# Changing a minibinder against a Mesorhizobium DUF3168 protein

An arginine in a surface loop, with a second arginine beside it, marked this site on the DUF3168 domain-containing protein from Mesorhizobium. Nearby lay a helix, several strands and a proline-rich loop. An 82-residue minibinder faced the site with two of its helices. Nothing was measured in a laboratory: structures and outcomes alike were computed.

Target sequence: MSAVSLTVNALLEDAGIGALVARRVVPYPIPLKMSLPAIAVAMNAEAETYLLAGASQYPETSVQIHCIATKAGEATDLGEAVKVALRDLHYTTGGADALFSKEPLDFTDFADDLSTHRRVMSFAVRWR

Starting binder: SLSAEDTVDVLLVMVKNLEKAHAEFKAAPKGSEEQKELKAIMKENIELLEPYVEQIKDKADPEKIEYVQKKIEENKEFVKNN

Predicted structure:
């Protein structure tokens, strides 16, 4: 199980997220015809981190959460729900034990055609 | 963007969630608003899964792809008949 799949699973299990996007949580990029609002999860574009054998208690990576909507306010509100769901989360599923912590990256953006807005946030994910 | 291996692992999570919705549909009272809502959720999840499978089917673990495809087809048939 990867950091991205753990993140998708955590978001899909959160009731606050479900109330906003139902089950529209997907790997980045979002399909062209996907209904909004939705969440897309990407691995942060940092170089892959190799851990020394036997040195780490938790593998660690960073994920980007794209909160996508047709209105800027919706994207912002979805981002707040994601922050509530994931910030400082201690998540246990399928034998995995994961810790989420929010990283400083947090910005809003919009598509060139102005039809979609997104809020992008990063979280560090440490799991074993 | 995600590797094909990471993508198929996300698709497995999405299939697990689709299977949960299927089980909830079967448990809900026949003709209920809950069943209608769950059917719509299942249709949407199937539509979300299909383009990702097409993107990675030749690049990811063939056993995982086959499982995801099987679950998509089973749930498409279920939704069509209910």
């Amino acid at each position: 199980m990867s950091a991205v799949s753990l993140t998708v699973n955590a978001l899909l299990e959160d009731a606050g997220i479900g109330a906003l996007v139902a089950r529209r949580v997907v790997p980045y990029p979002i399909p062209l015809k996907m209904s909004l609002p939705a969440i897309a999860v990407a691995m942060n574009a940092e170089a892959e981190t190799y851990l020394l054998a036997g040195a780490s208690q938790y593998p660690e990576t960073s994920v980007q959460i794209h909160c996508i909507a047709t209105k800027a306010g919706e994207a912002t509100d979805l981002g707040e729900a994601v922050k509530v769901a994931l910030r400082d989360l201690h998540y246990t599923t399928g034998g995995a034990d994961a810790l989420f912590s929010k990283e400083p990256l947090d910005f809003t953006d919009f598509a060139d055609d102005l039809s979609t807005h997104r809020r992008v946030m990063s979280f560090a994910v440490r799991w074993r | 963007s995600l590797s094909a291996e990471d993508t198929v692992d996300v698709l497995l999570v999405m299939v697990k969630n689709l299977e949960k919705a299927h089980a909830e549909f079967k448990a809900a009272p026949k003709g209920s608003e809950e069943q209608k809502e769950l059917k719509a959720i299942m249709k949407e999840n199937i539509e979300l899964l299909e383009p990702y499978v097409e993107q990675i089917k030749d690049k990811a673990d063939p056993e995982k792809i086959e499982y995801v495809q099987k679950k998509i087809e089973e749930n498409k048939e279920f939704v069509k008949n209910n």

Each round made one change to the working design, the best binder up to that point.

## Round 1: Asn17Ser

Asn17Ser presumably made the binder superior to the starting design in predicted binding. In the binder's first helix, asparagine had rested against target Leu12 and Arg23 and hydrogen-bonded to the arginine. Serine gave up the packing but kept a hydrogen bond to Arg23 and added another involving the backbone, suggesting that a small polar group fitted better. Binder Lys16 also gained a salt bridge to target Glu13. The change was kept.

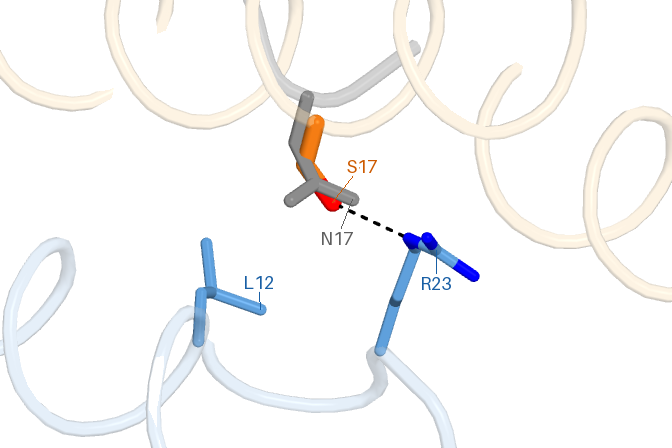
Asn17Ser beside target Leu12 and Arg23, with the old side chain gray, the new one orange and target residues blue. Each close-up shows one of several predicted models, with close polar atoms joined by dashes; a bond that most other predictions lack is treated as absent in the text.

## Round 2: His22Arg

His22Arg did essentially nothing to predicted binding. Neither side chain at this first-helix position made lasting contact with the target, although binder Leu2 gained a contact with target Pro27. Histidine stayed.

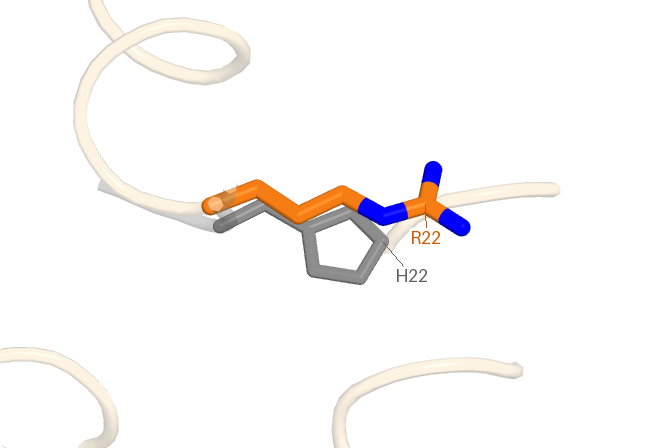
His22Arg, with no target residue near enough to draw.

## Round 3: Ser17Asp

It seemed that Ser17Asp left predicted affinity lower. Aspartate touched target Leu12 and Arg23 and replaced serine's hydrogen bonds with a salt bridge to the arginine. Meanwhile, binder Lys16 lost its salt bridge to target Glu13, and binder Leu48 left target Val26. The new charge pair apparently did not repay these losses, and serine remained.

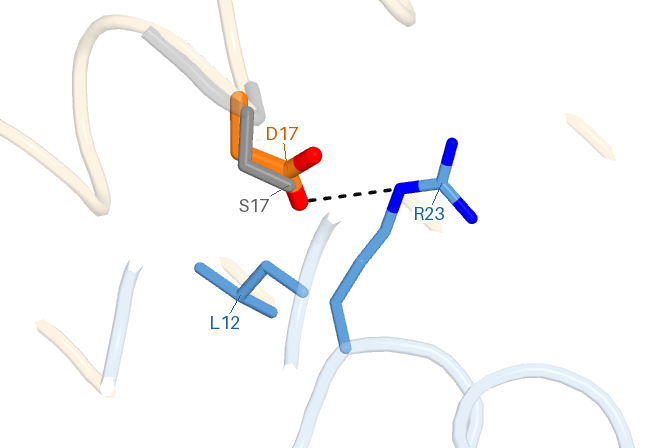
Ser17Asp with target Leu12 and Arg23.

## Round 4: Ile41Leu

Ile41Leu lowered computed affinity. Both isomers lay against target Ala22 and Arg23 from the binder's second helix, so the contacts did not explain the difference. The change was dropped.

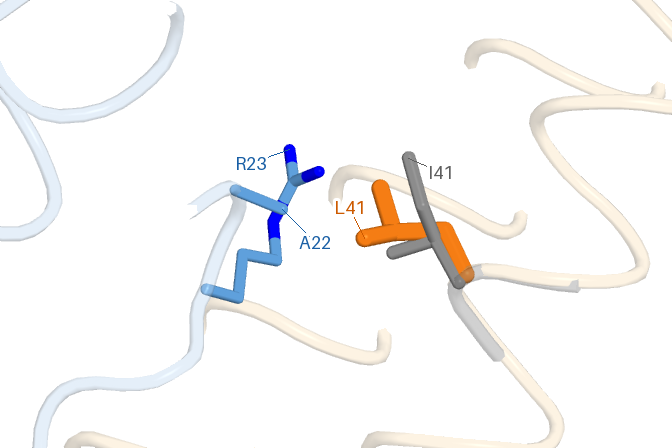
Ile41Leu next to target Ala22 and Arg23.

## Round 5: Ser17Leu

As a result of Ser17Leu, predicted affinity fell sharply, and the binder could no longer be placed reliably on the target. Leucine is bulkier than serine and has no hydroxyl to offer target Arg23, either of which could have mattered. Serine was retained.

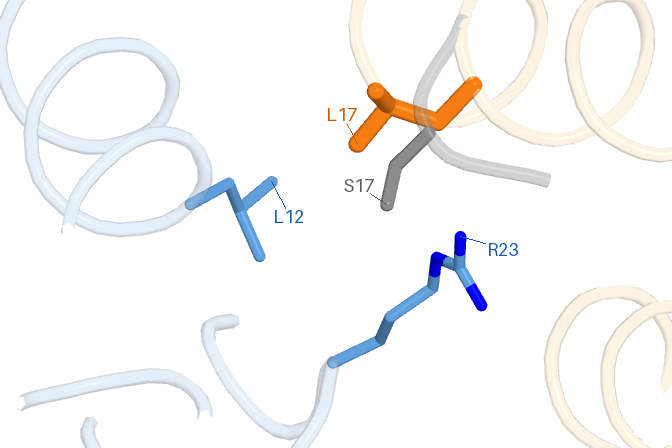
Ser17Leu near target Leu12 and Arg23.

## Round 6: Pro51Val

In modelled binding, Pro51Val presumably put the binder ahead of the working design. Proline, in the second helix, had made no persistent target contact, whereas valine settled against target Pro31. Binder Leu48 also reached Pro31, and binder Leu2 met target Pro27. Fuller nonpolar cover of these proline rings was a plausible cause. Valine was carried forward.

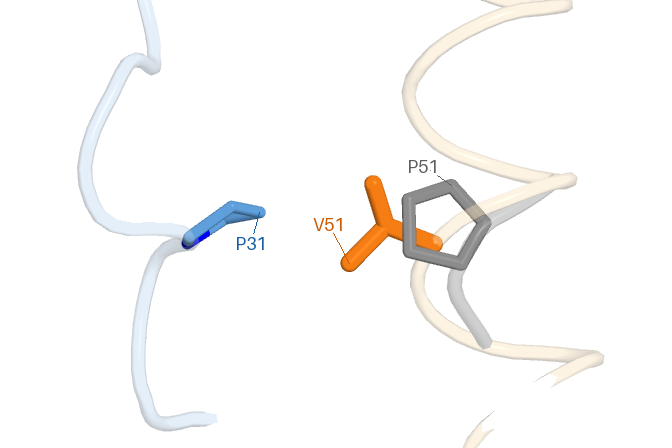
Pro51Val beside target Pro31.

## Round 7: Asp6Tyr

The Asp6Tyr variant greatly reduced predicted binding. Aspartate, early in the first helix, had only grazed target Ser2 and Met43. Tyrosine leaned on Met43, but binder Leu2 lost target Val4 and Pro27, and binder Val13 lost target Ser5. The ring may have won its contact by displacing this end of the binder. It was not kept.

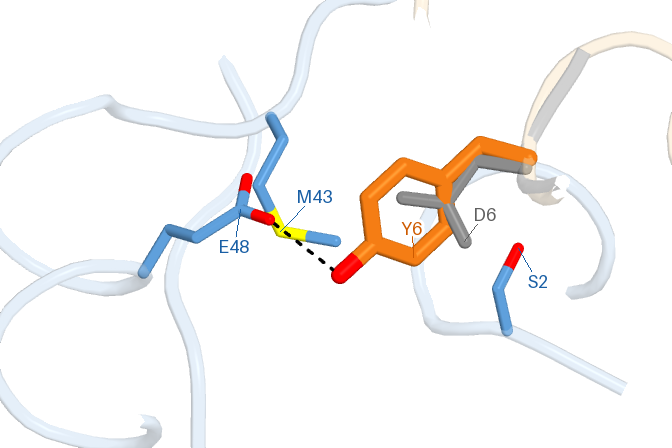
Asp6Tyr with target Ser2, Met43 and Glu48.

## Round 8: Glu44Asp

Glu44Asp appeared to leave computed affinity far lower. From the second helix, glutamate had lain along target Arg24 and formed a salt bridge with it. Aspartate, with the same charge but one methylene fewer, scarcely reached the arginine, so length probably mattered. Binder Leu2 also lost target Pro27. Glutamate stayed.

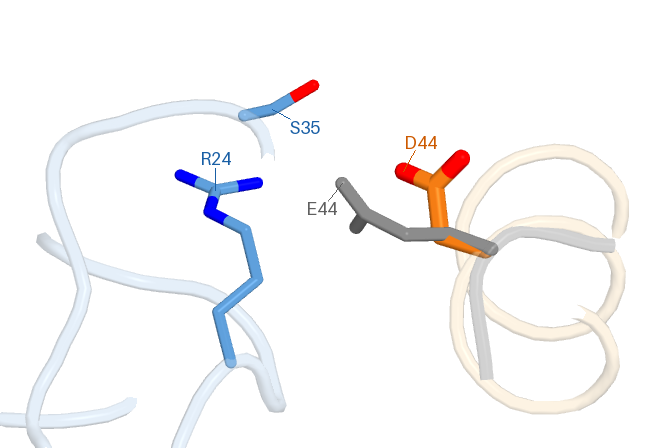
Glu44Asp with target Arg24 and Ser35.

## Round 9: His22Arg

His22Arg, now made on the design carrying Val51, raised predicted affinity. Once again, neither residue held a contact with the target. The interface thus offered no explanation, and the neutral result in round 2 called for caution. Arginine entered the working design.

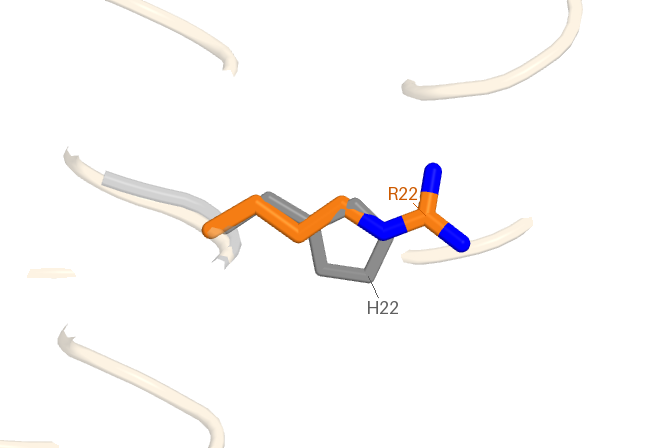
His22Arg, shown without target residues because none lay close enough.

## Round 10: Asp6Ser

With Asp6Ser, modelled affinity decreased. Serine kept aspartate's faint contact with target Ser2 but not that with Met43, and binder Leu2 came away from target Ala42. Like tyrosine, it may have unsettled the binder's N-terminal end. Aspartate was retained.

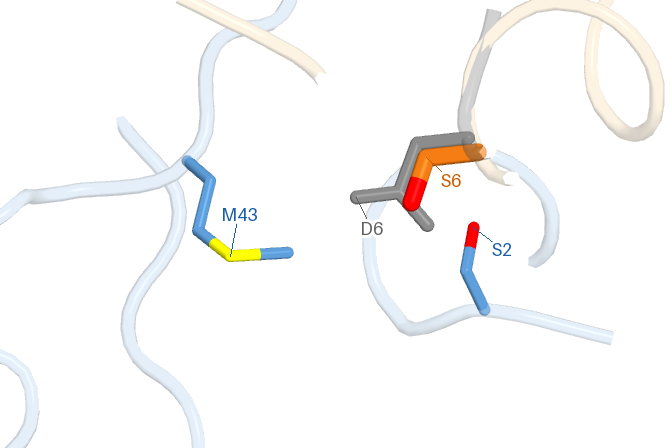
Asp6Ser near target Ser2 and Met43.

## Round 11: Ala21Glu

Ala21Glu presumably made the binder far inferior to the working design in predicted binding. Alanine, in the first helix, had just brushed target Arg23. Glutamate pressed against that arginine and formed a salt bridge, but binder Glu24 lost its own bridge to Arg23, as did binder Lys20 to target Glu13. The two binder glutamates may have competed for one partner. The change was discarded.

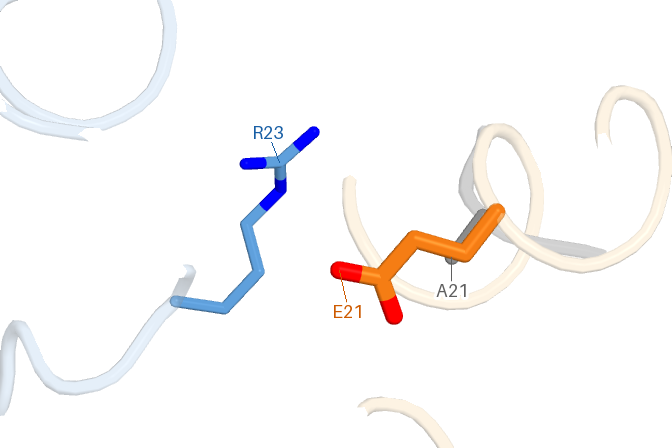
Ala21Glu beside target Arg23.

## Round 12: Tyr52Leu

The Tyr52Leu variant reduced computed binding. From the second helix, tyrosine had covered target Val26, Pro27 and Pro31 and hydrogen-bonded to the backbone of Pro27 and Pro29. Leucine retained only the Pro27 packing, suggesting that this loop favored a broad ring with a polar tip. Elsewhere, binder Ala21 gained target Arg23, while binder Leu2 lost target Ala42. Tyrosine remained.

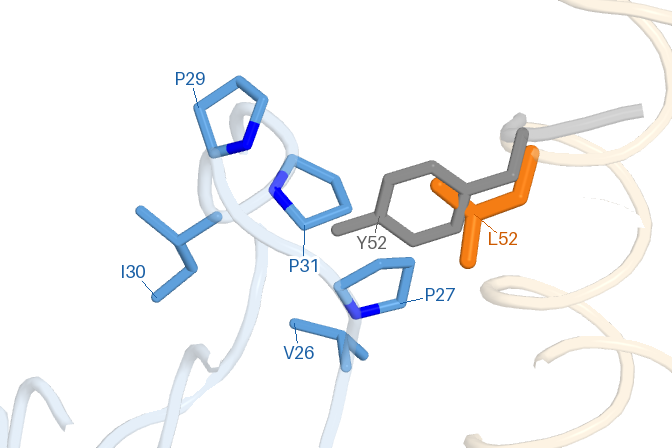
Tyr52Leu with target Val26, Pro27, Pro29, Ile30 and Pro31.

## Round 13: Asp6Glu

Asp6Glu seemed to leave predicted affinity lower. Glutamate preserved both the charge and the glancing contacts with target Ser2 and Met43, so the contacts gave no reason for the decline. Aspartate stayed, having outperformed a smaller residue, an aromatic one and a longer acid.

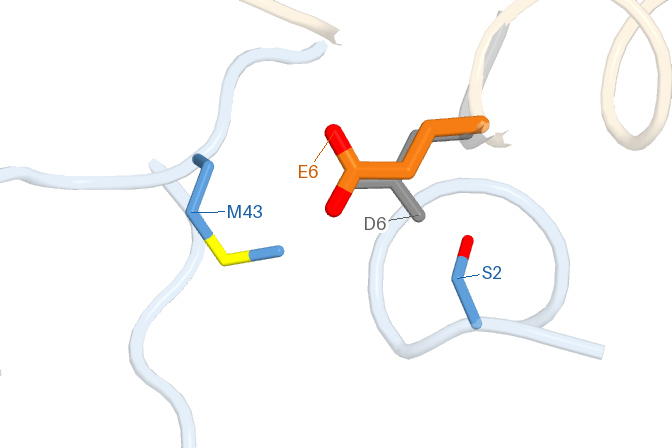
Asp6Glu alongside target Ser2 and Met43.

## Round 14: Ser17Leu

Ser17Leu, repeated on the updated working design, again lowered predicted affinity steeply. Serine had only skimmed target Leu12 and Arg23 in this model, yet leucine once more yielded no dependable binding arrangement. This hinted that bulk mattered as well as hydrogen bonding. Serine was kept.

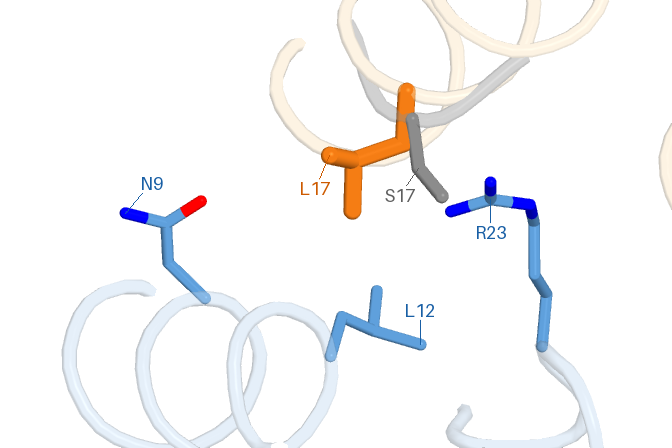
Ser17Leu with target Asn9, Leu12 and Arg23.

## Round 15: Ser17Glu

As a result of Ser17Glu, computed affinity decreased greatly. Where serine had made light contact, glutamate lay against target Leu12 and formed a backbone hydrogen bond with Arg23. Binder Lys16 gained a hydrogen bond to target Asn9, but binder Val13, Lys20 and Ile41 lost their contacts with target Val8, Glu13 and Ala22, respectively. Serine stayed, and since it had beaten all four larger residues, space here was probably limited.

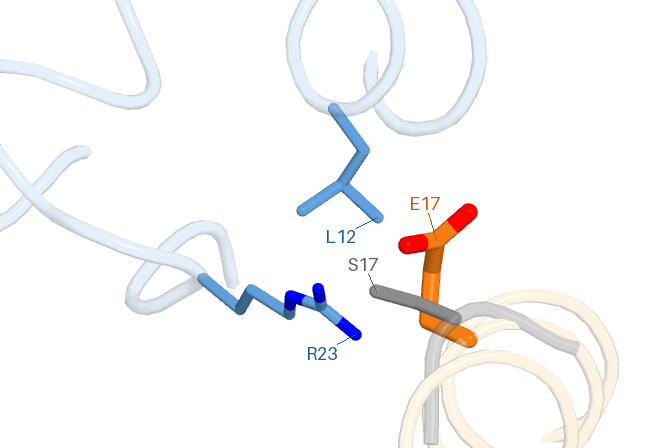
Ser17Glu next to target Leu12 and Arg23.

## Round 16: Glu44Asp

In predicted binding, Glu44Asp again presumably left the binder far behind the working design. Besides its packing and salt bridge with target Arg24, glutamate had now been hydrogen-bonded to target Ser35. Aspartate hardly met either residue, again suggesting insufficient reach. Binder Leu2, Val13 and Lys20 also lost contacts with target Ala42, Ser5 and Glu13, respectively. Glutamate was retained.

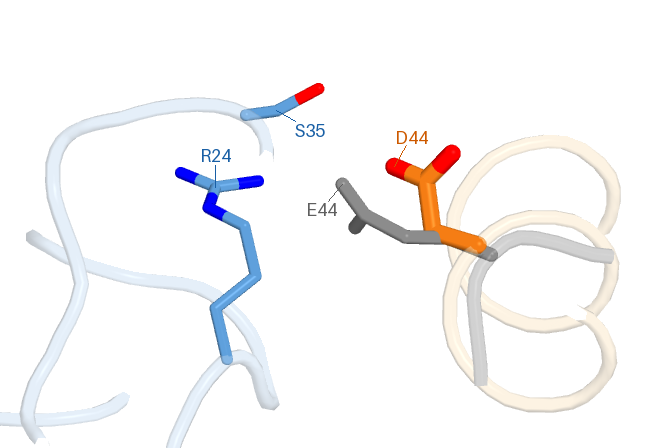
Glu44Asp near target Arg24 and Ser35.

## Round 17: Ile41Gln

The Ile41Gln variant improved modelled binding. Glutamine preserved isoleucine's packing against target Ala22 and Arg23 and added a hydrogen bond to Arg23, which neither isoleucine nor leucine could offer through its side chain. That bond likely helped. Binder Ala21 also closed on Arg23, and binder Lys16 gained a hydrogen bond to target Asn9. The change was adopted.

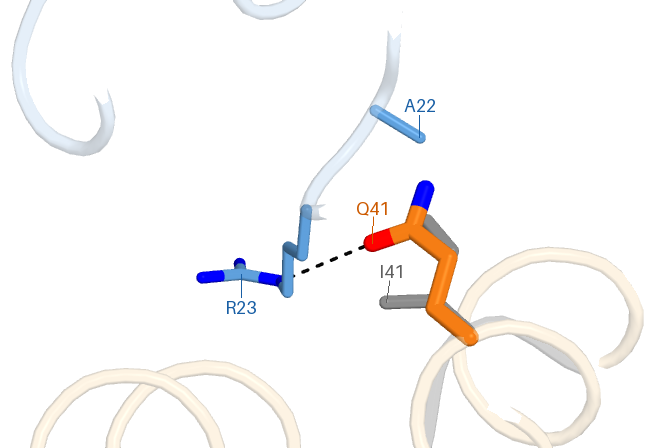
Ile41Gln with target Ala22 and Arg23.

## Round 18: Leu11Gly

It appeared that Leu11Gly left predicted affinity much lower. Leucine had only a marginal contact with target Pro27, and glycine had no steady one. Binder Leu2 also lost target Ala42 and Met43, and binder Val51 lost target Pro31. Glycine favors helices poorly, so a loosened first helix could have explained such scattered losses. Leucine stayed.

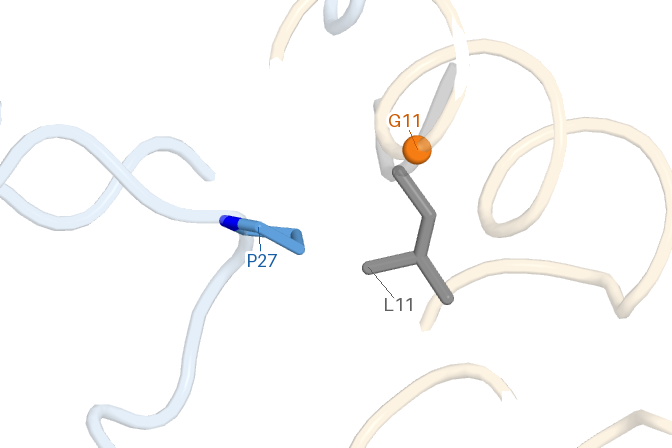
Leu11Gly beside target Pro27.

## The resulting design

The best design combined Asn17Ser, His22Arg, Ile41Gln and Pro51Val. It was predicted to bind far better than the starting binder, with a confidently modelled interface.

Final binder: SLSAEDTVDVLLVMVKSLEKARAEFKAAPKGSEEQKELKAQMKENIELLEVYVEQIKDKADPEKIEYVQKKIEENKEFVKNN

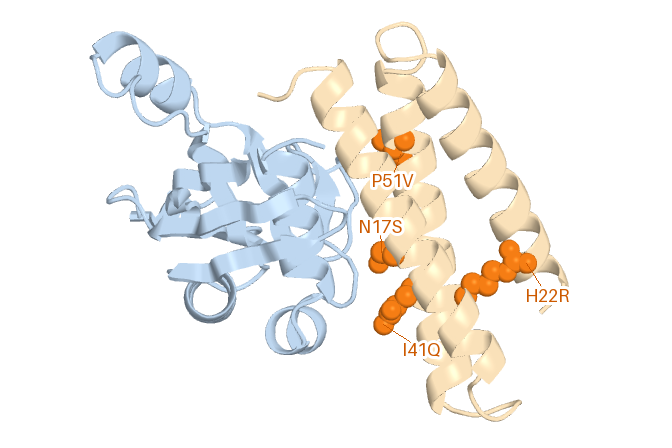
The final complex, with the target pale blue, the binder pale orange and side chains that differ from the start as orange spheres.

## What the target wanted

Around target Arg23, the predictions favored neutral hydrogen-bonding partners: a small serine at binder position 17 and a glutamine at 41, alongside the existing Glu24 salt bridge and a compact Ala21. Target Arg24 was better served by an acid with glutamate's reach at binder position 44.

Along target Val26 to Pro31, the predictions favored nonpolar cover from binder Val51 and a tyrosine at 52 that also bonded to the backbone. Binder Leu48 covered target Pro31 and Met34, while binder Leu2, Val10 and Val13 provided hydrophobic contact with the target's helix and neighboring residues, although these four were never varied. Binder Asp6, Leu11 and, less certainly, Arg22 were preferred despite little or no direct contact.

The changes to avoid, by these predictions, were larger residues at binder position 17, extra acids at 17 or 21, leucine at 41 or 52, a shorter acid at 44, glycine at 11, and tyrosine, serine or glutamate at 6.